# Redesigning a nanobody against a WXG100 protein

The target is a WXG100 family type VII secretion target protein from Lachnospiraceae.

Target sequence: MIMAANSQLSMTYADMEKEIAKLKNFMSTFETTTSKMTSSVNMLCDNWKAQASPVYRADYTKLAKNFTQTKTVVDQLIKSTEKYIADMQKLDQAYSKSKVQ

Starting nanobody, numbered sequentially along the chain: QVQLQESGGGLVQAGGSLRLSCAASGNTSDLFASGWYRQAPGKERELVASIGSYGSTNYADSVKGRFTISRDNAKNTVYLQMNSLKPEDTAVYYCAASEDFLAITSGGPADDDAYWGQGTQVTVSS

All structures here are predicted, and every effect on binding is computed from their interfaces rather than measured.

## G to V at position 55, L to M at position 102

With these replacements in CDR2 and CDR3, the nanobody is predicted to bind more weakly. V55, like the glycine, only grazes the target's S28 and E31. L102 lies against the target's T34, S35 and F67, whereas the more flexible methionine settles on T38, Y60 and A64. The binder's F32 and S53 also lose hydrogen bonds to the target's K71. The starting design remains the incumbent.

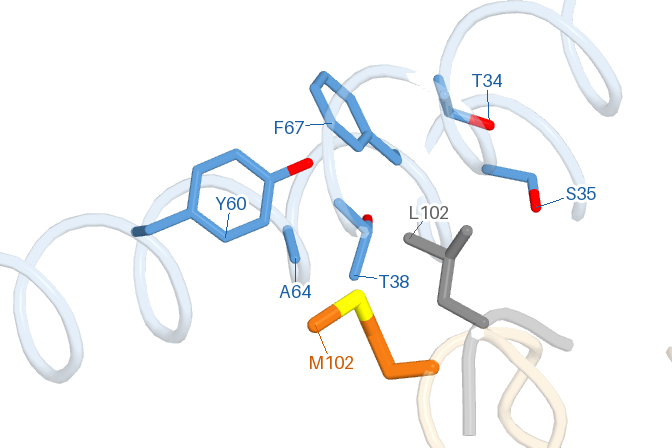
L to M at position 102 near the target's T34, S35, T38, Y60, A64 and F67, with the old side chain gray, the new one orange and target residues blue. Each close-up shows one of several predicted models, with close polar atoms joined by dashes; the text goes by what most predictions agree on, which may be fewer bonds.

## Y to R at position 54, S to I at position 106

The modelled interface deteriorates with this pair. In CDR2, Y54 spreads across the target's K24, M27, S28, E31, K71 and I78 and hydrogen-bonds to D75. Arginine forms a salt bridge with D75, but covers less surface and puts positive charge beside K71, probably a poor trade. In CDR3, I106 adds a backbone hydrogen bond to the target's N42 but loses the serine's packing on T38.

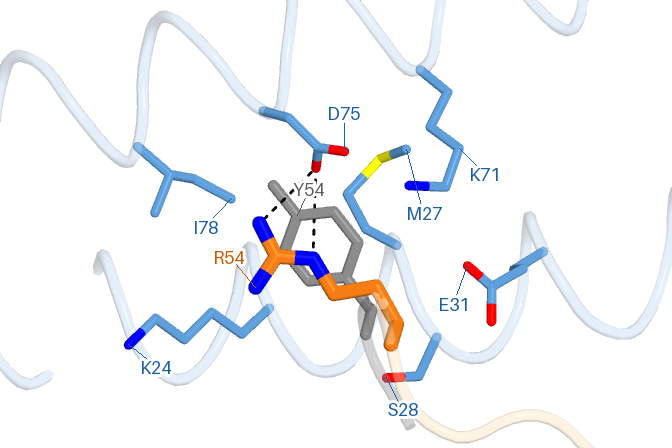
Y to R at position 54, among the target's K24, M27, E31, K71, D75 and I78.

## G to P at position 52, D to R at position 100

Predicted binding falls sharply, and no reliable complex emerges. The incumbent's G52 sits at the edge of the target's E31, while its D100 hydrogen-bonds to T68. Proline could distort CDR2, and arginine reverses a charge in CDR3, so either might be responsible.

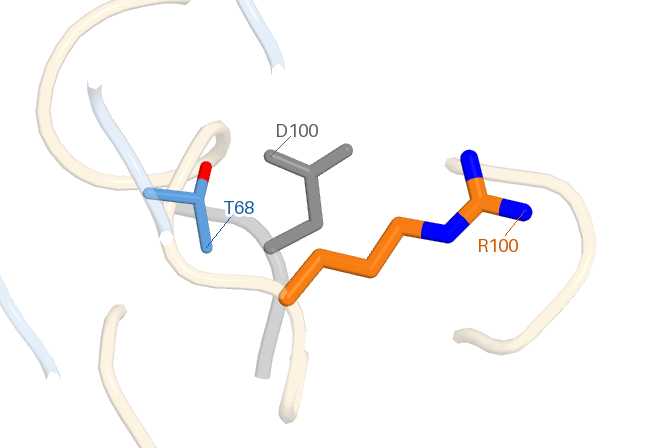
D to R at position 100 beside the target's T68, with the variant laid onto the incumbent's pose.

## Y to N at position 54, G to A at position 55

This variant is predicted to bind far more weakly, with no dependable placement on the target. Asparagine cannot span the surface that the tyrosine covers from the target's K24 to I78. Alanine may also restrict the loop, although the larger valine at 55 still allowed a complex.

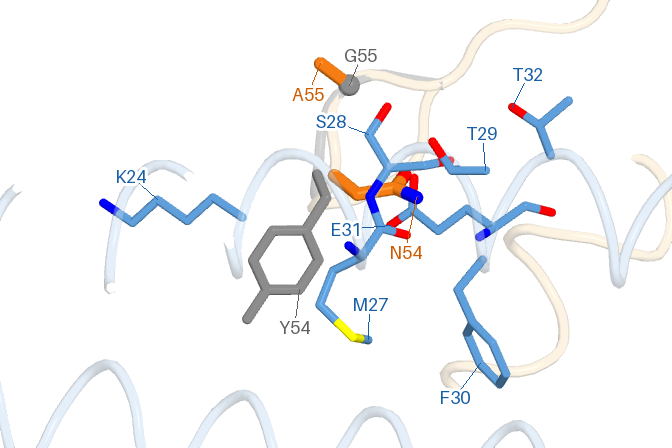
Y to N at position 54 and G to A at position 55, overlaid on the incumbent's pose near the target's K24, M27, S28 and E31.

## S to W at position 53, S to N at position 56

Here the modelled interface deteriorates severely, leaving the binding position uncertain. Both CDR2 serines hydrogen-bond to the target's E31 through backbone and side chain, and S53 also bonds to K71. Larger residues, tryptophan especially, probably crowd this close approach.

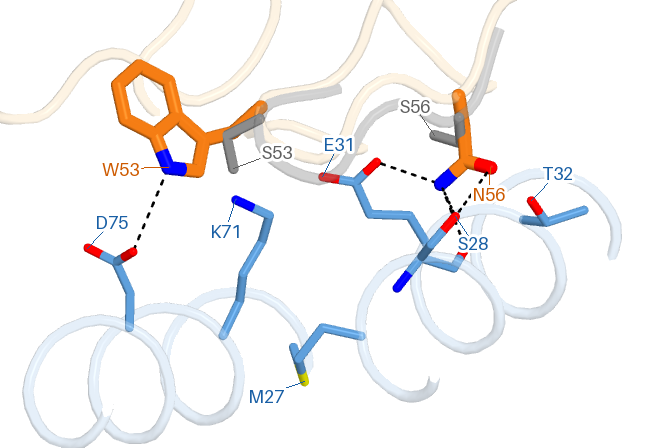
S to W at position 53 and S to N at position 56, with the target's S28, E31, T32 and K71.

## G to V at position 52, Y to T at position 54

Predicted binding is greatly reduced, and the variant finds no convincing pose. Valine adds bulk near the target's E31, while threonine is too short to reproduce the tyrosine's reach to I78 and D75. Their effects cannot be separated.

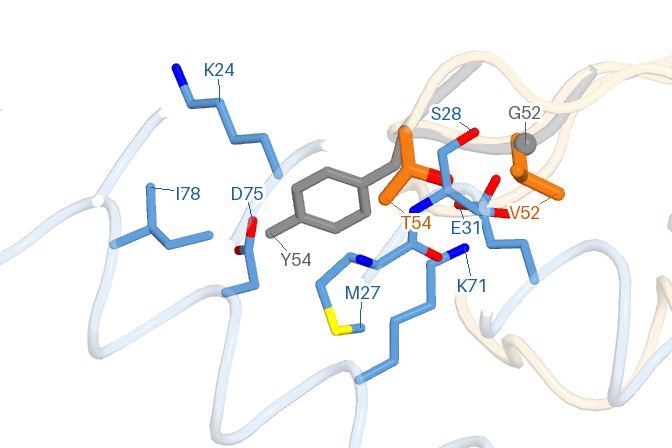
G to V at position 52 and Y to T at position 54, placed on the incumbent's pose near the target's M27, E31, D75 and I78.

## S to D at position 56

This single replacement is predicted to weaken binding. The serine's hydrogen bonds to the target's E31 vanish, and aspartate brings a negative charge up to that glutamate. The binder's Y54 also loses its backbone bonds to the target's S28 and E31, suggesting that repulsion unsettles the neighbouring stretch of CDR2.

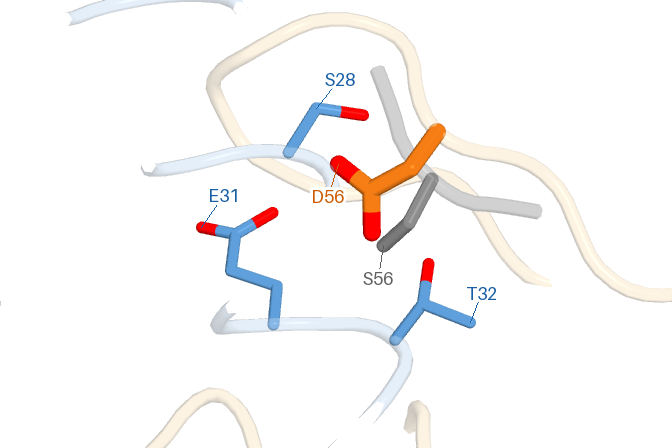
S to D at position 56, beside the target's S28, E31 and T32.

## S to A at position 29, F to L at position 101

The variant is predicted to bind more weakly. In CDR1, A29 lacks the serine's backbone hydrogen bond to the target's K79. In CDR3, F101 rests on the target's E31, F67, T68 and K71. Leucine keeps E31 and K71 and gains a backbone bond to T68, but no longer packs on F67. Either loss could matter.

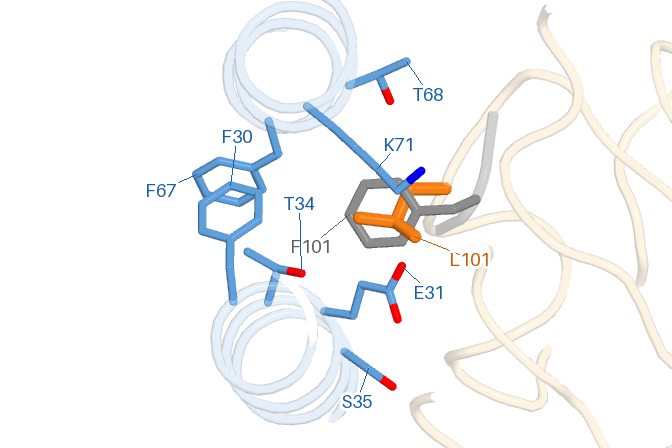
F to L at position 101, among the target's E31, F67, T68 and K71.

## Y to T at position 54, D to S at position 100

Predicted binding drops steeply, without a trustworthy complex to inspect. These replacements remove the tyrosine ring and the aspartate that bonds to the target's T68. Threonine at 54 has now fared badly with different partners, which casts suspicion on the missing ring.

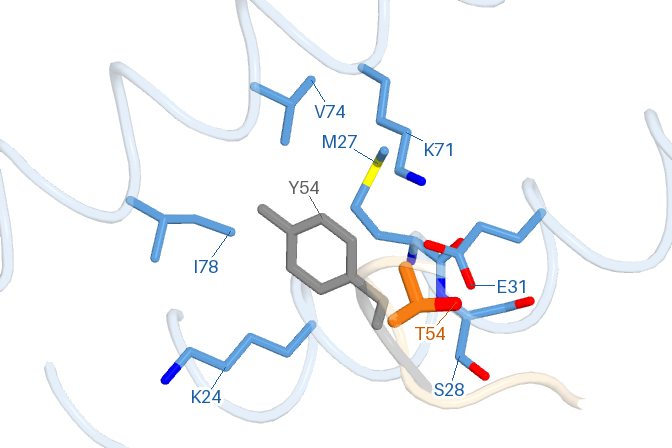
Y to T at position 54, superimposed on the incumbent's pose near the target's K24, M27, K71 and I78.

## F to V at position 32, D to Q at position 100

The modelled interface deteriorates. The binder's F32 in CDR1 packs against the target's K71, T72 and D75 and makes a backbone hydrogen bond to K71, whereas valine only brushes K71. Q100 loses the aspartate's bond to the target's T68, and the adjacent F101 lifts off F67 and T68. Nothing at either replaced position makes up for these losses.

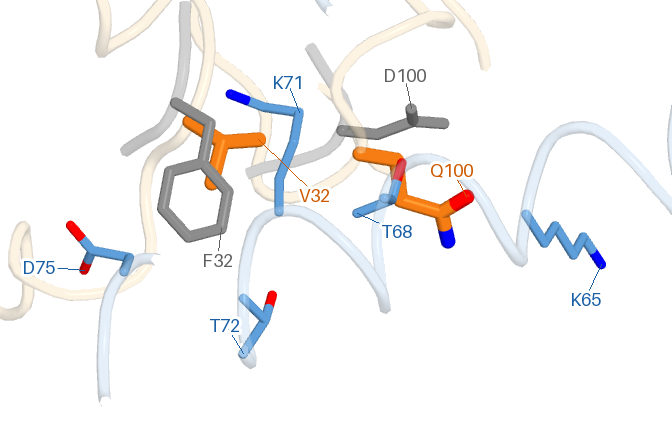
F to V at position 32 and D to Q at position 100, with the target's T68, K71, T72 and D75.

## S to D at position 53, Y to T at position 54

This pair is predicted to bind much more weakly, and its placement is unresolved. Aspartate would put negative charge where the serine hydrogen-bonds to the target's E31. Repulsion is plausible, but the tyrosine is missing too and could account for the result alone.

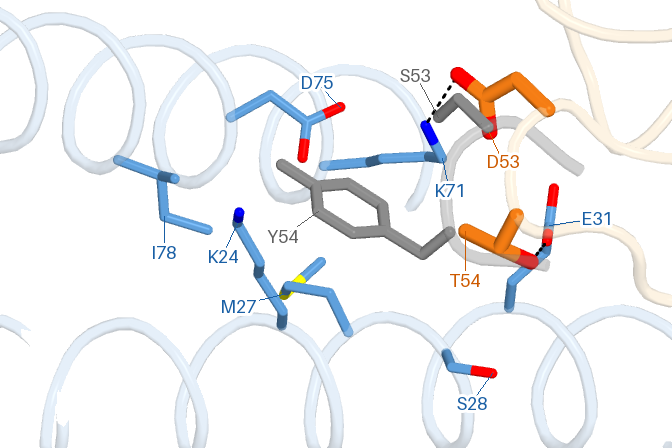
S to D at position 53 and Y to T at position 54, near the target's M27, E31, K71 and D75.

## F to R at position 32, E to H at position 99

Predicted binding is essentially unchanged, so the incumbent stays. R32 keeps the backbone bond and packing with the target's K71 and forms a salt bridge with D75, perhaps offset by the like charge of K71. In CDR3, position 99 scarcely meets the target's T68 with either side chain. An aromatic ring appears dispensable at 32.

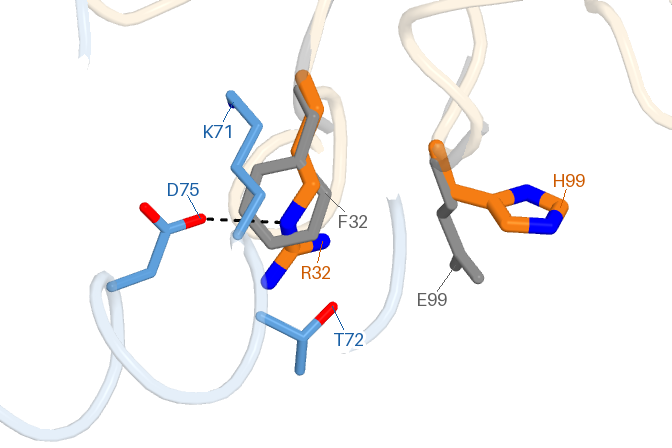
F to R at position 32 and E to H at position 99, with the target's K71, T72 and D75.

## S to G at position 56

With this replacement the nanobody is predicted to bind more tightly, and the variant becomes the incumbent. Glycine gives up the serine's side-chain hydrogen bond and packing but keeps the backbone bond to the target's E31. Its neighbours gain backbone bonds, G55 to the target's E31 and T57 to T32. Removing the side chain probably lets CDR2 fit the helix more closely, outweighing losses such as the bond from the binder's S53 side chain to E31.

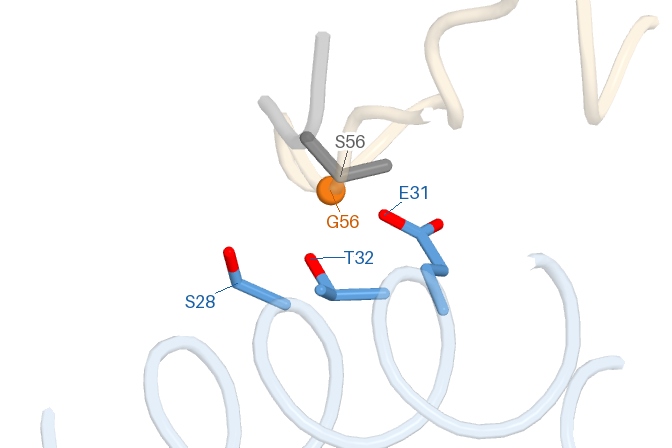
S to G at position 56, beside the target's S28, E31 and T32.

## G to Y at position 52

Predicted binding is drastically reduced, and no credible pose remains. The glycine makes only glancing contact with the target's E31, yet replacing it alone is enough. It probably matters for the space it leaves or the backbone shape it permits.

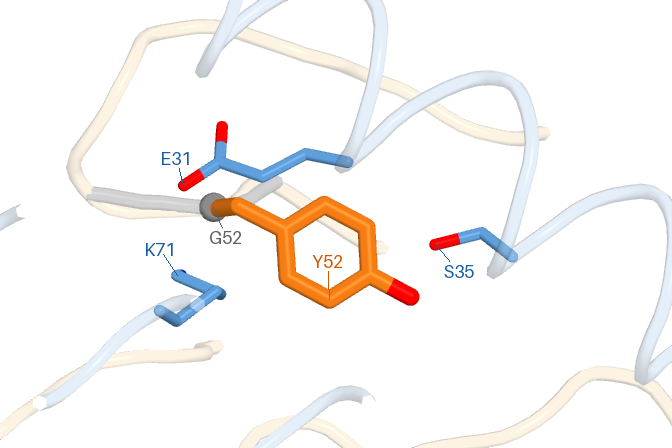
G to Y at position 52, laid onto the incumbent's pose near the target's E31, S35 and K71.

## N to D at position 58, F to L at position 101

The modelled interface holds about level, and neither replacement is kept. In the incumbent, N58 of CDR2 touches the target's S35 and K36 and hydrogen-bonds to S35 and S39. Aspartate loses S39 but forms a salt bridge with K36. L101 trades packing on the target's E31 for F30, F67 and T68, retaining K71. Leucine therefore seems acceptable here, though the two effects may cancel.

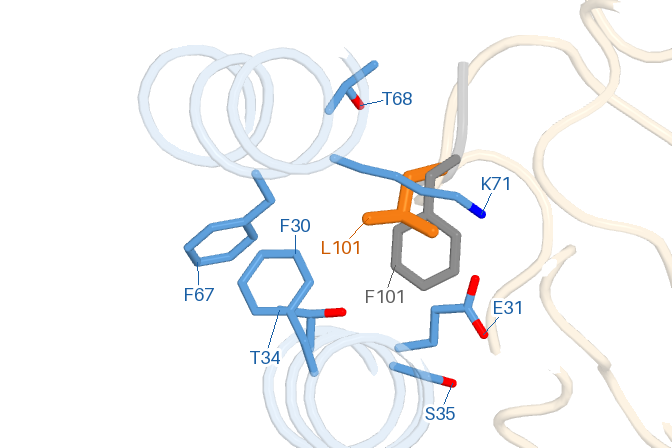
F to L at position 101, among the target's F30, E31, F67, T68 and K71.

## G to L at position 56

The nanobody is now predicted to bind more weakly. Leucine keeps the backbone bond to the target's E31 and adds packing on E31 and T32. However, the binder's Y54 loses its backbone bond to the target's S28 and its contact with I78. Bulk at 56 seems to cost the tyrosine more than it gains locally.

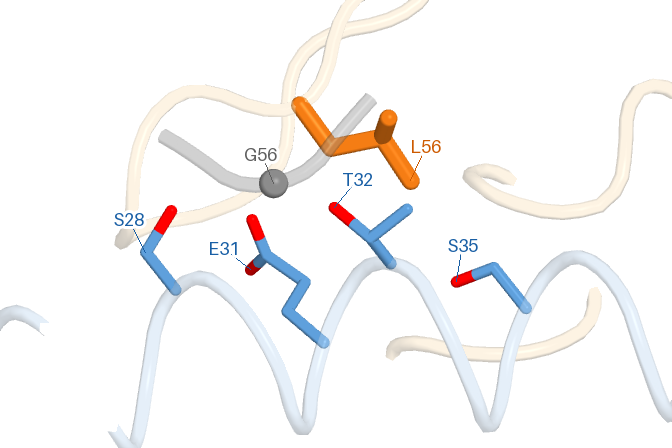
G to L at position 56, near the target's S28, E31, T32 and S35.

## G to W at position 52

The modelled interface deteriorates badly, with no well-defined complex. Like tyrosine before it, tryptophan puts a large ring where the glycine only skims the target's E31. This supports the idea that the loop has little room there.

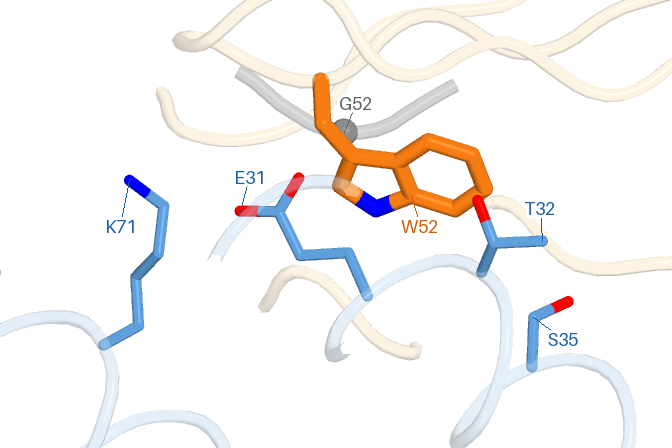
G to W at position 52, overlaid on the incumbent's pose near the target's E31, T32, S35 and K71.

## F to Q at position 32, S to L at position 106

Predicted binding is improved, and both replacements are kept. Q32 gives up the phenylalanine's packing and backbone bond, only grazing the target's E31, K71 and D75. L106 retains the backbone bond to the target's N42 and adds packing on T38, Y60 and A64, a largely hydrophobic patch suited to leucine. The binder's F101 also gains contact with the target's F30 and F67. The leucine is a plausible source of the gain, but neither replacement was tried alone.

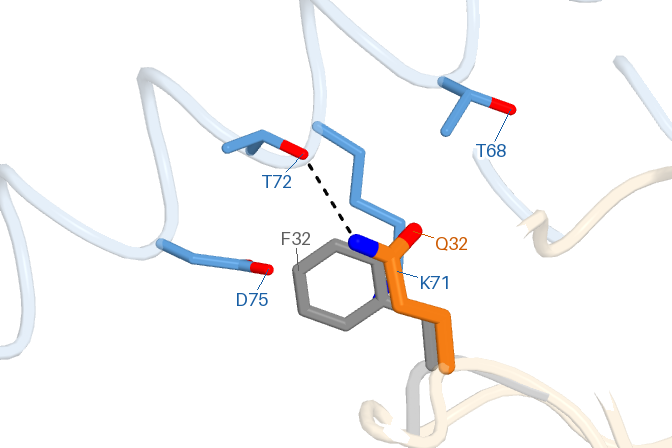
F to Q at position 32, beside the target's T68, K71, T72 and D75.

## The best design

The best design carries S to G at position 56, F to Q at position 32 and S to L at position 106. It is predicted to bind far more tightly than the starting nanobody, with a confidently modelled interface.

Final sequence: QVQLQESGGGLVQAGGSLRLSCAASGNTSDLQASGWYRQAPGKERELVASIGSYGGTNYADSVKGRFTISRDNAKNTVYLQMNSLKPEDTAVYYCAASEDFLAITLGGPADDDAYWGQGTQVTVSS

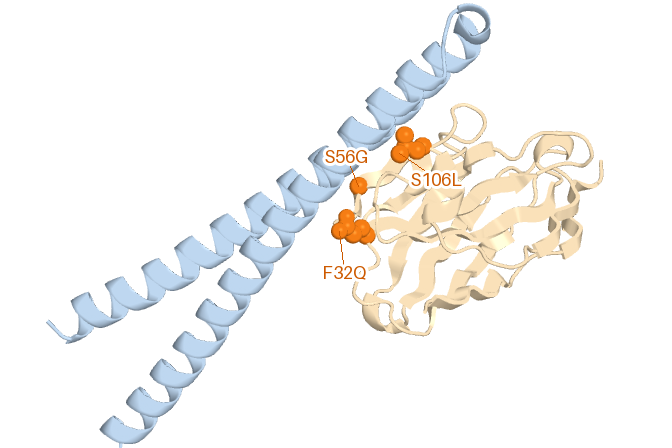
The final complex, with the target pale blue, the binder pale orange and side chains that differ from the start as orange spheres.

## What this target wants from a binder

The predictions favor a compact CDR2 that lays its backbone along the target's S28, E31 and T32. That means glycine at binder positions 52 and 56, with S53 and G55 retained, although those two were never replaced alone. Y54 supplies broad packing from the target's K24 to I78 and a hydrogen bond to D75, while N58 meets S35, K36 and S39.

In CDR3, they favor hydrophobic side chains. F101 covers the target's F30, F67 and K71, L102 covers T34, A64 and F67, and L106 reaches T38, Y60 and A64. D100 adds a hydrogen bond to the target's T68, and T105 lies along S35, T38 and S39. Position 32 appears more permissive, accepting arginine or glutamine in the combinations tried.

The computed results argue against bulk at 52 or 56, negative charge beside the target's E31, and replacing Y54. They also give little reason to chase salt bridges, since no variant that gained one improved predicted binding.